Mutating a nanobody against a DUF2845 protein

The target is a DUF2845 domain-containing protein from Colwelliaceae, possibly a single domain of it: MMKYTLVTLCVLALWTESIAAAERERATIRCKGGHVRGGMEKFKVMSICGTPLDSDVVSGADQVKVEKLLYKLKKSPSAPLIIFTFKGGRLFSIVESS

The starting nanobody, numbered sequentially rather than by an antibody scheme, is: QVQLVESGGGLVQPGGSLRLSCAASGSISSVSFMGWYRQAPGKQRELVAHILETGYTAYADSVKGRFTISRDNAKNTVYLQMNSLKPEDTAVYYCNERKIRFSPSPSGGVTETYSWGQGTQVTVSS

Co-folded model of the target and the binder:
């Protein structure tokens, strides 16, 4: 019994990796519809950059609402991901992840 | 946990075609790129193509116009149609899931987790 449990854990460890992406915070970024910078409203950013690949709300009940949008602004498979973070509906940070 | 099983590799002449399949089992996250990497002897593993659940696709420049990635969501299977094969396409091809999770930190970005299949050999030789 312990052999099968140990083998299962080893197999899982061999077939999956968590990779920390190389991340760089940006002050601005250019989308097809123009430049994005801190303080912009979420819907303005979406009007400039289009539909995000994904979104999520990451804040708790009593905290300022924190929302994240995921974009890939270039079609190259190696192109970085762009993460917009909004606090209280206003753009707080832009992170480029590659 | 997702498990990935590749099939469809083999020996083919230059100019020929192969279709690789990758069946995924287990839970799939909402943001997950499924795709294909390849590794030739003595070279680093390189991304060939990837596809999102929504149908978004991207290709390495070296395979654009010759390779097509597609996805059957009902079967949870991803395909790589490889046409006009060349000797430089010879490699072990790996199916991959690149899972993206948002960082909970307001200043953070994402965490990425890669899951790999065992690989299938593609050999292009006369």
């Amino acid at each position: 019994m312990m052999k099968y449990t140990l083998v299962t854990l080893c197999v899982l460890a061999l077939w999956t990796e968590s990779i920390a992406a190389a991340e760089r915070e940006r002050a601005t970024i250019r989308c097809k519809g123009g430049h994005v910078r801190g303080g912009m409203e979420k819907f303005k950013v979406m009007s400039i950059c289009g539909t995000p690949l994904d979104s999520d709300v990451v804040s708790g009940a009593d905290q300022v609402k924190v929302e994240k949008l995921l974009y890939k602004l270039k079609k190259s498979p190696s192109a970085p991901l762009i993460i917009f973070t909004f606090k209280g509906g206003r753009l707080f940070s832009i992170v480029e992840s590659s | 946990q997702v498990q990935l099983v590749e099939s469809g590799g083999g020996l083919v002449q230059p100019g020929g075609s192969l279709r690789l399949s990758c069946a995924a089992s287990g839970s799939i996250s909402s943001v997950s790129f499924m795709g294909w990497y390849r590794q030739a002897p003595g070279k680093q593993r390189e991304l060939v193509a990837h596809i999102l659940e929504t149908g978004y696709t991207a290709y390495a420049d070296s395979v654009k116009g010759r390779f097509t990635i597609s996805r059957d969501n009902a079967k949870n299977t991803v395909y790589l149609q490889m046409n006009s094969l060349k000797p430089e396409d010879t490699a072990v091809y790996y199916c991959n899931e690149r899972k993206i999770r948002f960082s909970p930190s307001p200043s953070g970005g994402v965490t990425e987790t890669y899951s790999w299949g065992q690989g299938t050999q593609v050999t292009v030789s006369s």

Every structure and change in binding here is a computational prediction, not an observation.

Does the nanobody gain or lose affinity for the target with L52M+Y59V+F102R?

Prediction: It loses a great deal, and cannot be reliably placed on the target. In the starting design, F102 in the CDR3 loop nestles among target D54, S55, D56, K68, L69, L70 and I83. Arginine may suit the greasy part of that pocket poorly, though the two CDR2 mutations could also contribute. The starting design remains the incumbent, the best so far.

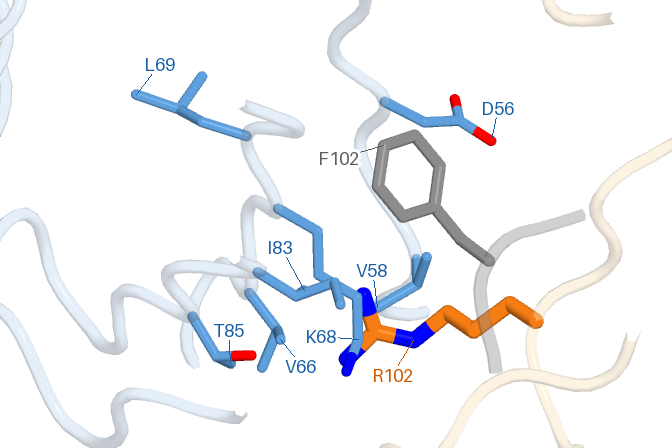
F102R laid onto the earlier pose near target D56, K68 and I83, with the old side chain gray, the new one orange and target residues blue. In every panel, a dashed line is a polar contact in that particular model; the description keeps to bonds found in a majority of the models.

After S107R+E112Q, does the binder attach better than before?

Prediction: Yes, it attaches better. S107 only grazed the target, whereas R107 forms a salt bridge with target E25 and rests against target F92. Q112 keeps the backbone hydrogen bond to target I19, adding contact with target A21 and a hydrogen bond to target S97. Both plausibly help, and this pair becomes the incumbent.

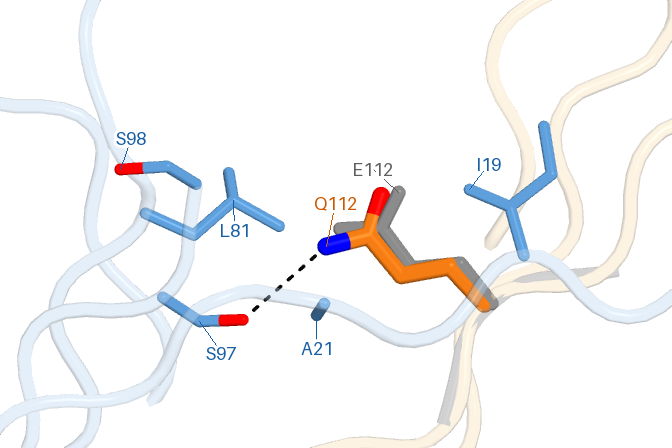
E112Q beside target I19, A21 and S97.

Will E53L+R107S+Q112Y let the binder engage the target more strongly?

Prediction: No, less strongly. Y112 keeps glutamine's bonds and also reaches target L81 and S98, while binder position 53 makes no lasting contact either way. But S107 gives up the salt bridge, and binder H50 loses a hydrogen bond to target K72. Those losses probably outweigh the added packing, and the incumbent stays.

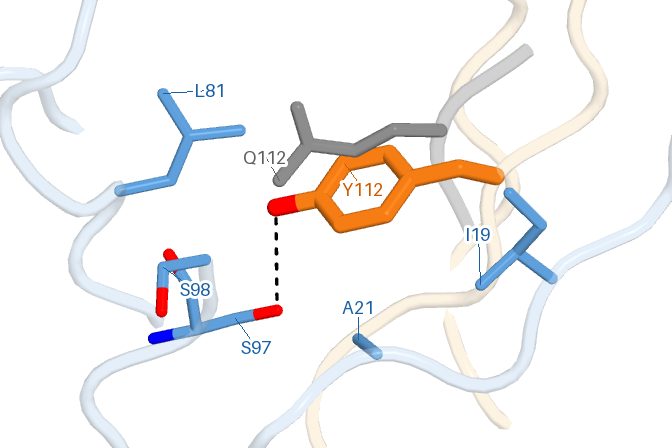
Q112Y among target I19, A21, L81, S97 and S98.

Is binding lost with T57R+R98G+S105G?

Prediction: Yes, it declines sharply, leaving no trustworthy pose. T57 had no stable contact, R98 only brushed the target, and S105 bonded to target K68 through its backbone, which glycine could also do. The contacts explain little, but two new glycines may leave CDR3 too floppy.

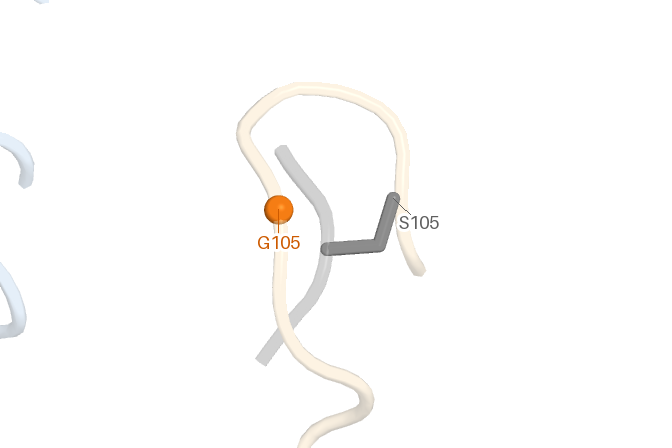
S105G, with no target residue close enough to draw.

Does binding survive Y56R+F102V+V110I intact?

Prediction: No, it weakens greatly, and the binder's position becomes uncertain. Y56 lay against target L53 and K72, so arginine there could meet a like charge. Valine is probably too short to fill F102's pocket, while isoleucine adds bulk where V110 met target I83. Any of these could be responsible.

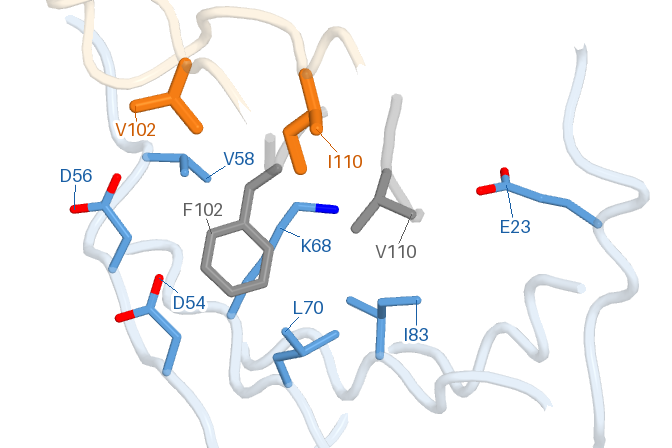
F102V+V110I laid onto the earlier pose near target E23, K68, L70 and I83.

Does the T57A+Y59H+S105L variant gain or lose affinity?

Prediction: It gains affinity, though the contacts do not show why. Position 57 still has no lasting partner, H59 skims target P77 as tyrosine did, and L105 keeps the backbone bond to target K68. An effect on loop shape is possible. All three mutations join S107R+E112Q in the new incumbent.

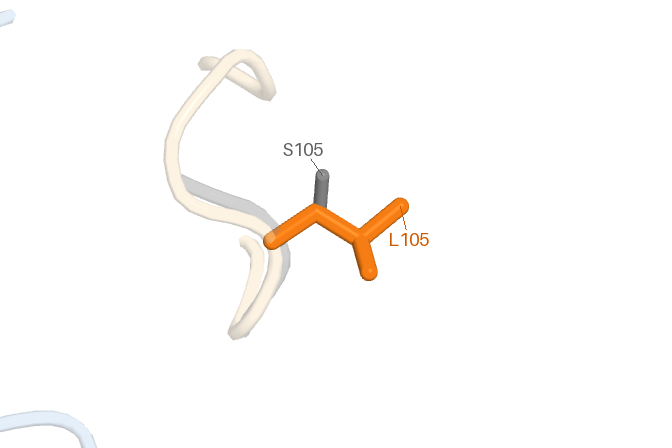
S105L, with no target residue within drawing range.

With A58L+I100V+T113Y, does the binder attach better?

Prediction: No, it attaches far less well. L58 extends alanine's contact with target P77 to target K72 and K75, and V100 still meets target L81. However, Y113 loses threonine's light touch on the target, and its neighbors Q112 and Y114 lose their backbone bonds to target I19 and E17. That unzipping looks like the main cost, and the incumbent holds.

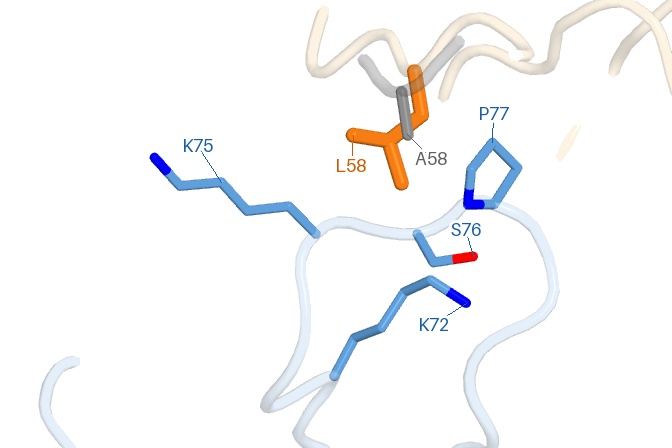
A58L next to target K72, K75, S76 and P77.

Will T113Y+S115M make the binder engage more strongly?

Prediction: No, less strongly. Position 115 stays out of steady contact and Y113 merely brushes target E17, yet binder Q112 again loses its backbone bond to target I19. Both rounds with T113Y share that loss, suggesting that the ring disturbs the pairing of the two backbones.

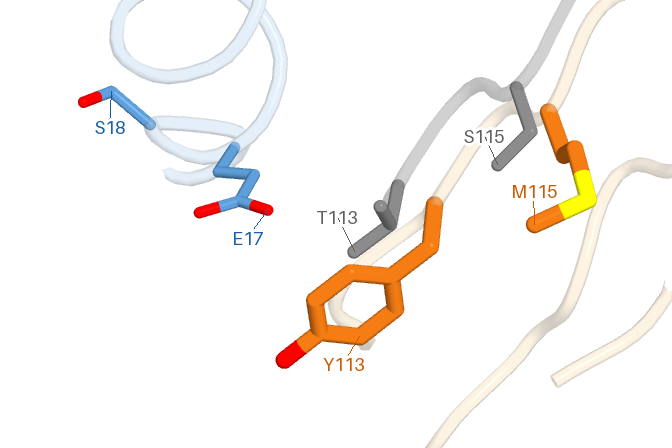
T113Y+S115M near target E17 and S18.

Is binding lost with S103T+R107F+Y114L?

Prediction: Yes, it falls steeply. L114 preserves tyrosine's contacts, but F107, though still against target F92, cannot form the salt bridge. T103 and L105 lose their backbone bonds to target K68, and P106 lets go of target T85 and F92. The loop tip appears to shift, perhaps through the missing charge or threonine's branched side chain.

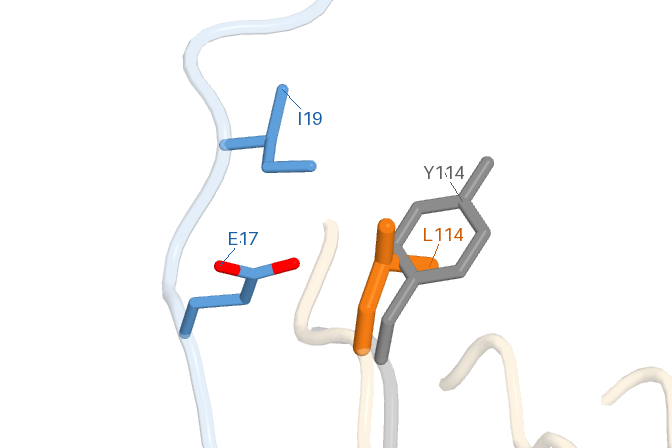
Y114L beside target E17 and I19.

Does binding come through H50M+L105Y+G109W intact?

Prediction: No, it weakens drastically, with no dependable arrangement of the two chains. Methionine cannot readily replace H50's hydrogen bond to target K72. L105 and G109 bonded through their backbones to target K68 and E23, and large rings, especially in place of glycine, may distort that turn.

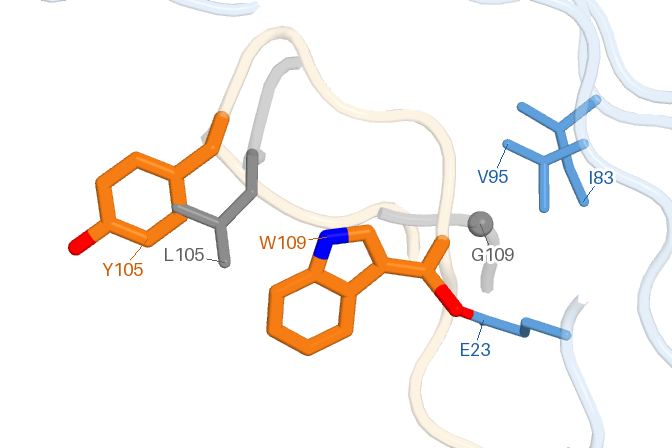
G109W+L105Y, with target E23, I83 and V95.

Does the F33A+R98Y+G108A variant gain or lose affinity?

Prediction: It loses heavily, and no convincing complex forms. F33A removes a CDR1 ring that leaned on target L81, and R98Y changes a residue that had only marginal contact. G108 bonded to target K68 and may need a backbone shape that even alanine resists. The three effects cannot be separated.

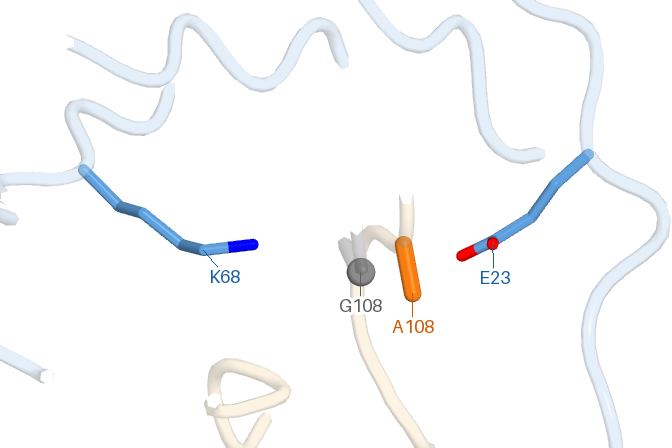
G108A near target E23 and K68.

After F102A+G108L+G109R, does the binder attach better than before?

Prediction: No, far less well, and its placement is unresolved. Alanine would leave F102's pocket largely empty, and both glycines that bonded to target K68 and E23 acquire bulky side chains. Arginine might seem a natural partner for target E23, but any such benefit fails to rescue this combination.

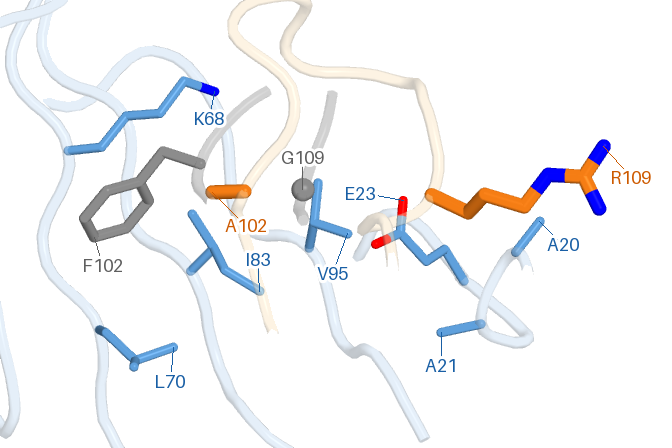
F102A+G109R laid onto the earlier pose near target E23, K68, L70 and I83.

Will A58L+S115M let the binder engage more strongly?

Prediction: No, about as strongly. L58 spreads from target P77 onto target K72, K75 and S76, and M115 grazes target W15. Binder R98 also ends up near the like-charged target K72, possibly offsetting that packing. The incumbent stays, but this pair's tolerance points to T113Y, and perhaps I100V, in the earlier losses.

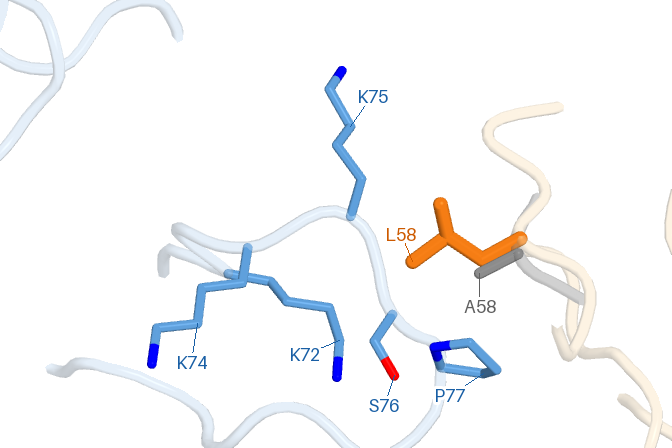
A58L along target K72, K74, K75, S76 and P77.

Is binding lost with L52N+Y114W?

Prediction: Yes, binding declines. Polar N52 scarcely reaches target L53, which leucine lay against. W114 loses both tyrosine's backbone bond to target E17 and its contact with target I19, and binder Q112 loses its backbone bond too. Either mutation could account for the drop.

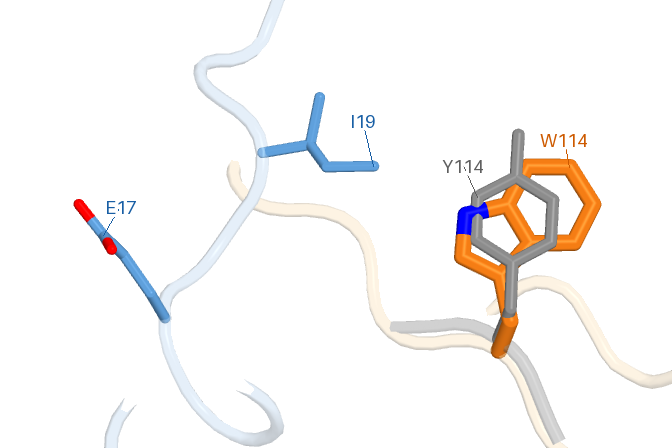
Y114W near target E17 and I19.

Does binding survive L52Q+F102N intact?

Prediction: No, it weakens severely, without a credible binding position. Both mutations put polar amides where hydrophobic side chains met the target, L52 at target L53 and F102 in its pocket. Charged, small and polar replacements for F102 have now all accompanied large losses, though never as lone mutations.

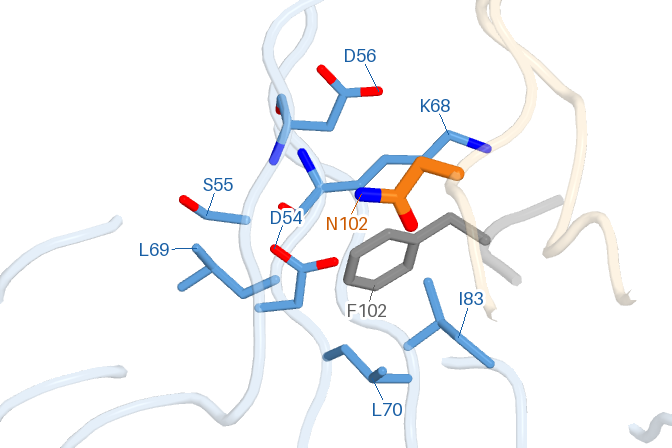
F102N among target D54, D56, K68, L70 and I83.

Does the A57G+V110A+Y114W variant gain or lose affinity?

Prediction: It loses affinity. Position 57 remains out of steady contact, and A110 retains valine's backbone bond to target E23 and contact with target I83. W114 again loses its hold on target E17 and I19, making it the likeliest cause. Leucine kept those contacts, so tryptophan may simply be too large.

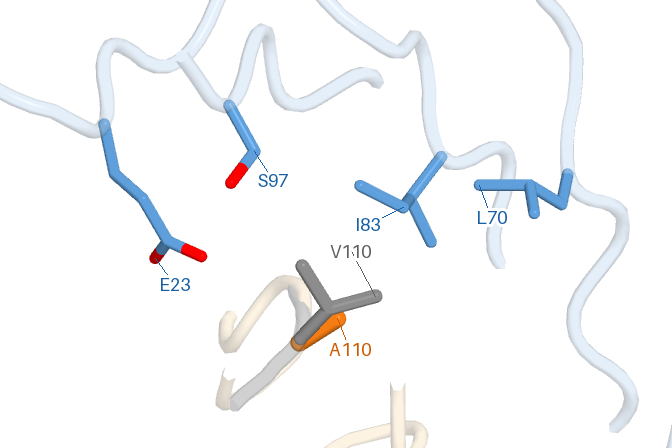
V110A beside target E23, L70, I83 and S97.

With P106I+R107P, does the binder attach better?

Prediction: No, much less well. I106 loses proline's backbone bonds to target T85 and S93, P107 loses the salt bridge, and neither rests on target F92. Binder L105, G108 and G109 shed their backbone bonds as well. Moving the rigid proline along by one position probably reshapes the whole tip.

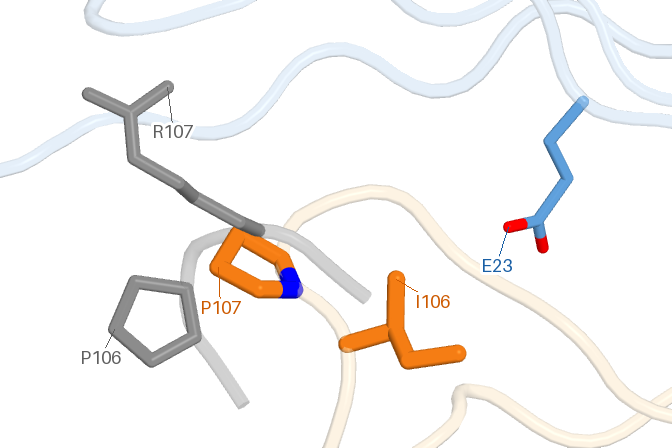
P106I+R107P near target E23, with the old binder laid onto the new pose.

Will A57Y+S103G let the binder engage more strongly?

Prediction: No, less strongly. Y57 finds a contact with target K75 that alanine lacked, and G103 keeps the backbone bond to target K68, but binder G109 loses its bond to target E23. Extra flexibility from glycine may loosen the loop, although the tyrosine cannot be ruled out.

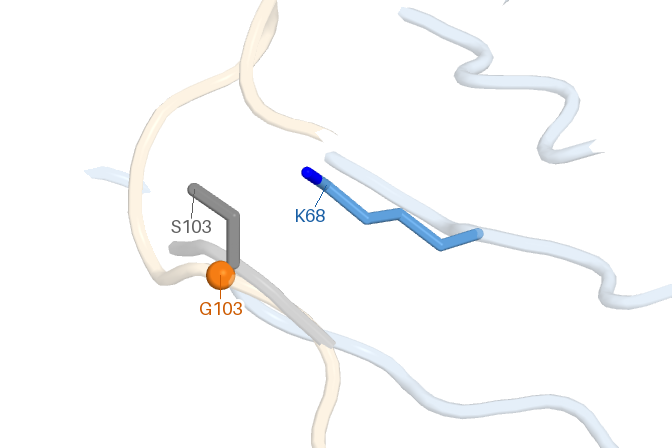
S103G beside target K68.

The best design overall carries T57A+Y59H+S105L+S107R+E112Q. It is predicted to bind far better than the starting nanobody, with moderate confidence in the modelled interface.

Its sequence is: QVQLVESGGGLVQPGGSLRLSCAASGSISSVSFMGWYRQAPGKQRELVAHILETGYAAHADSVKGRFTISRDNAKNTVYLQMNSLKPEDTAVYYCNERKIRFSPLPRGGVTQTYSWGQGTQVTVSS

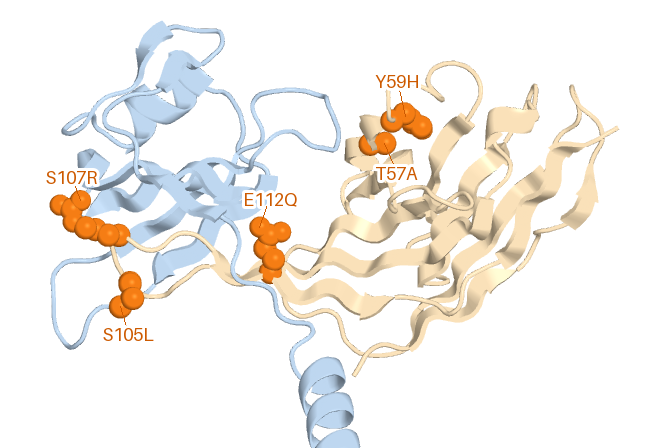
The final complex, with the target pale blue, the binder pale orange and the side chains that differ from the start as orange spheres.

So what does this target want? The predictions favor an interface carried mainly by CDR3, with a large hydrophobic ring at binder position 102 lying against target L70, I83 and their neighbors. Beyond it, the binder's backbone bonds to target K68, T85, S93 and E23, which appears to suit serine at 103, proline at 106 and glycine at 108 and 109. A positive side chain at 107 can reach target E25, and glutamine at 112 can bond to target S97. Threonine at 113 and tyrosine at 114 accommodate backbone pairing with target E17 and I19.

Around that loop, the predictions favor keeping binder F33 and I100 against target L81, L52 against target L53, and H50 and Y56 at target K72. They argue against shrinking F102 or making it polar, crowding the glycines, moving the proline, and placing tyrosine at 113 or tryptophan at 114. Since every round changes several residues, these preferences are inferences, but added packing repeatedly fails to make up for lost hydrogen bonds.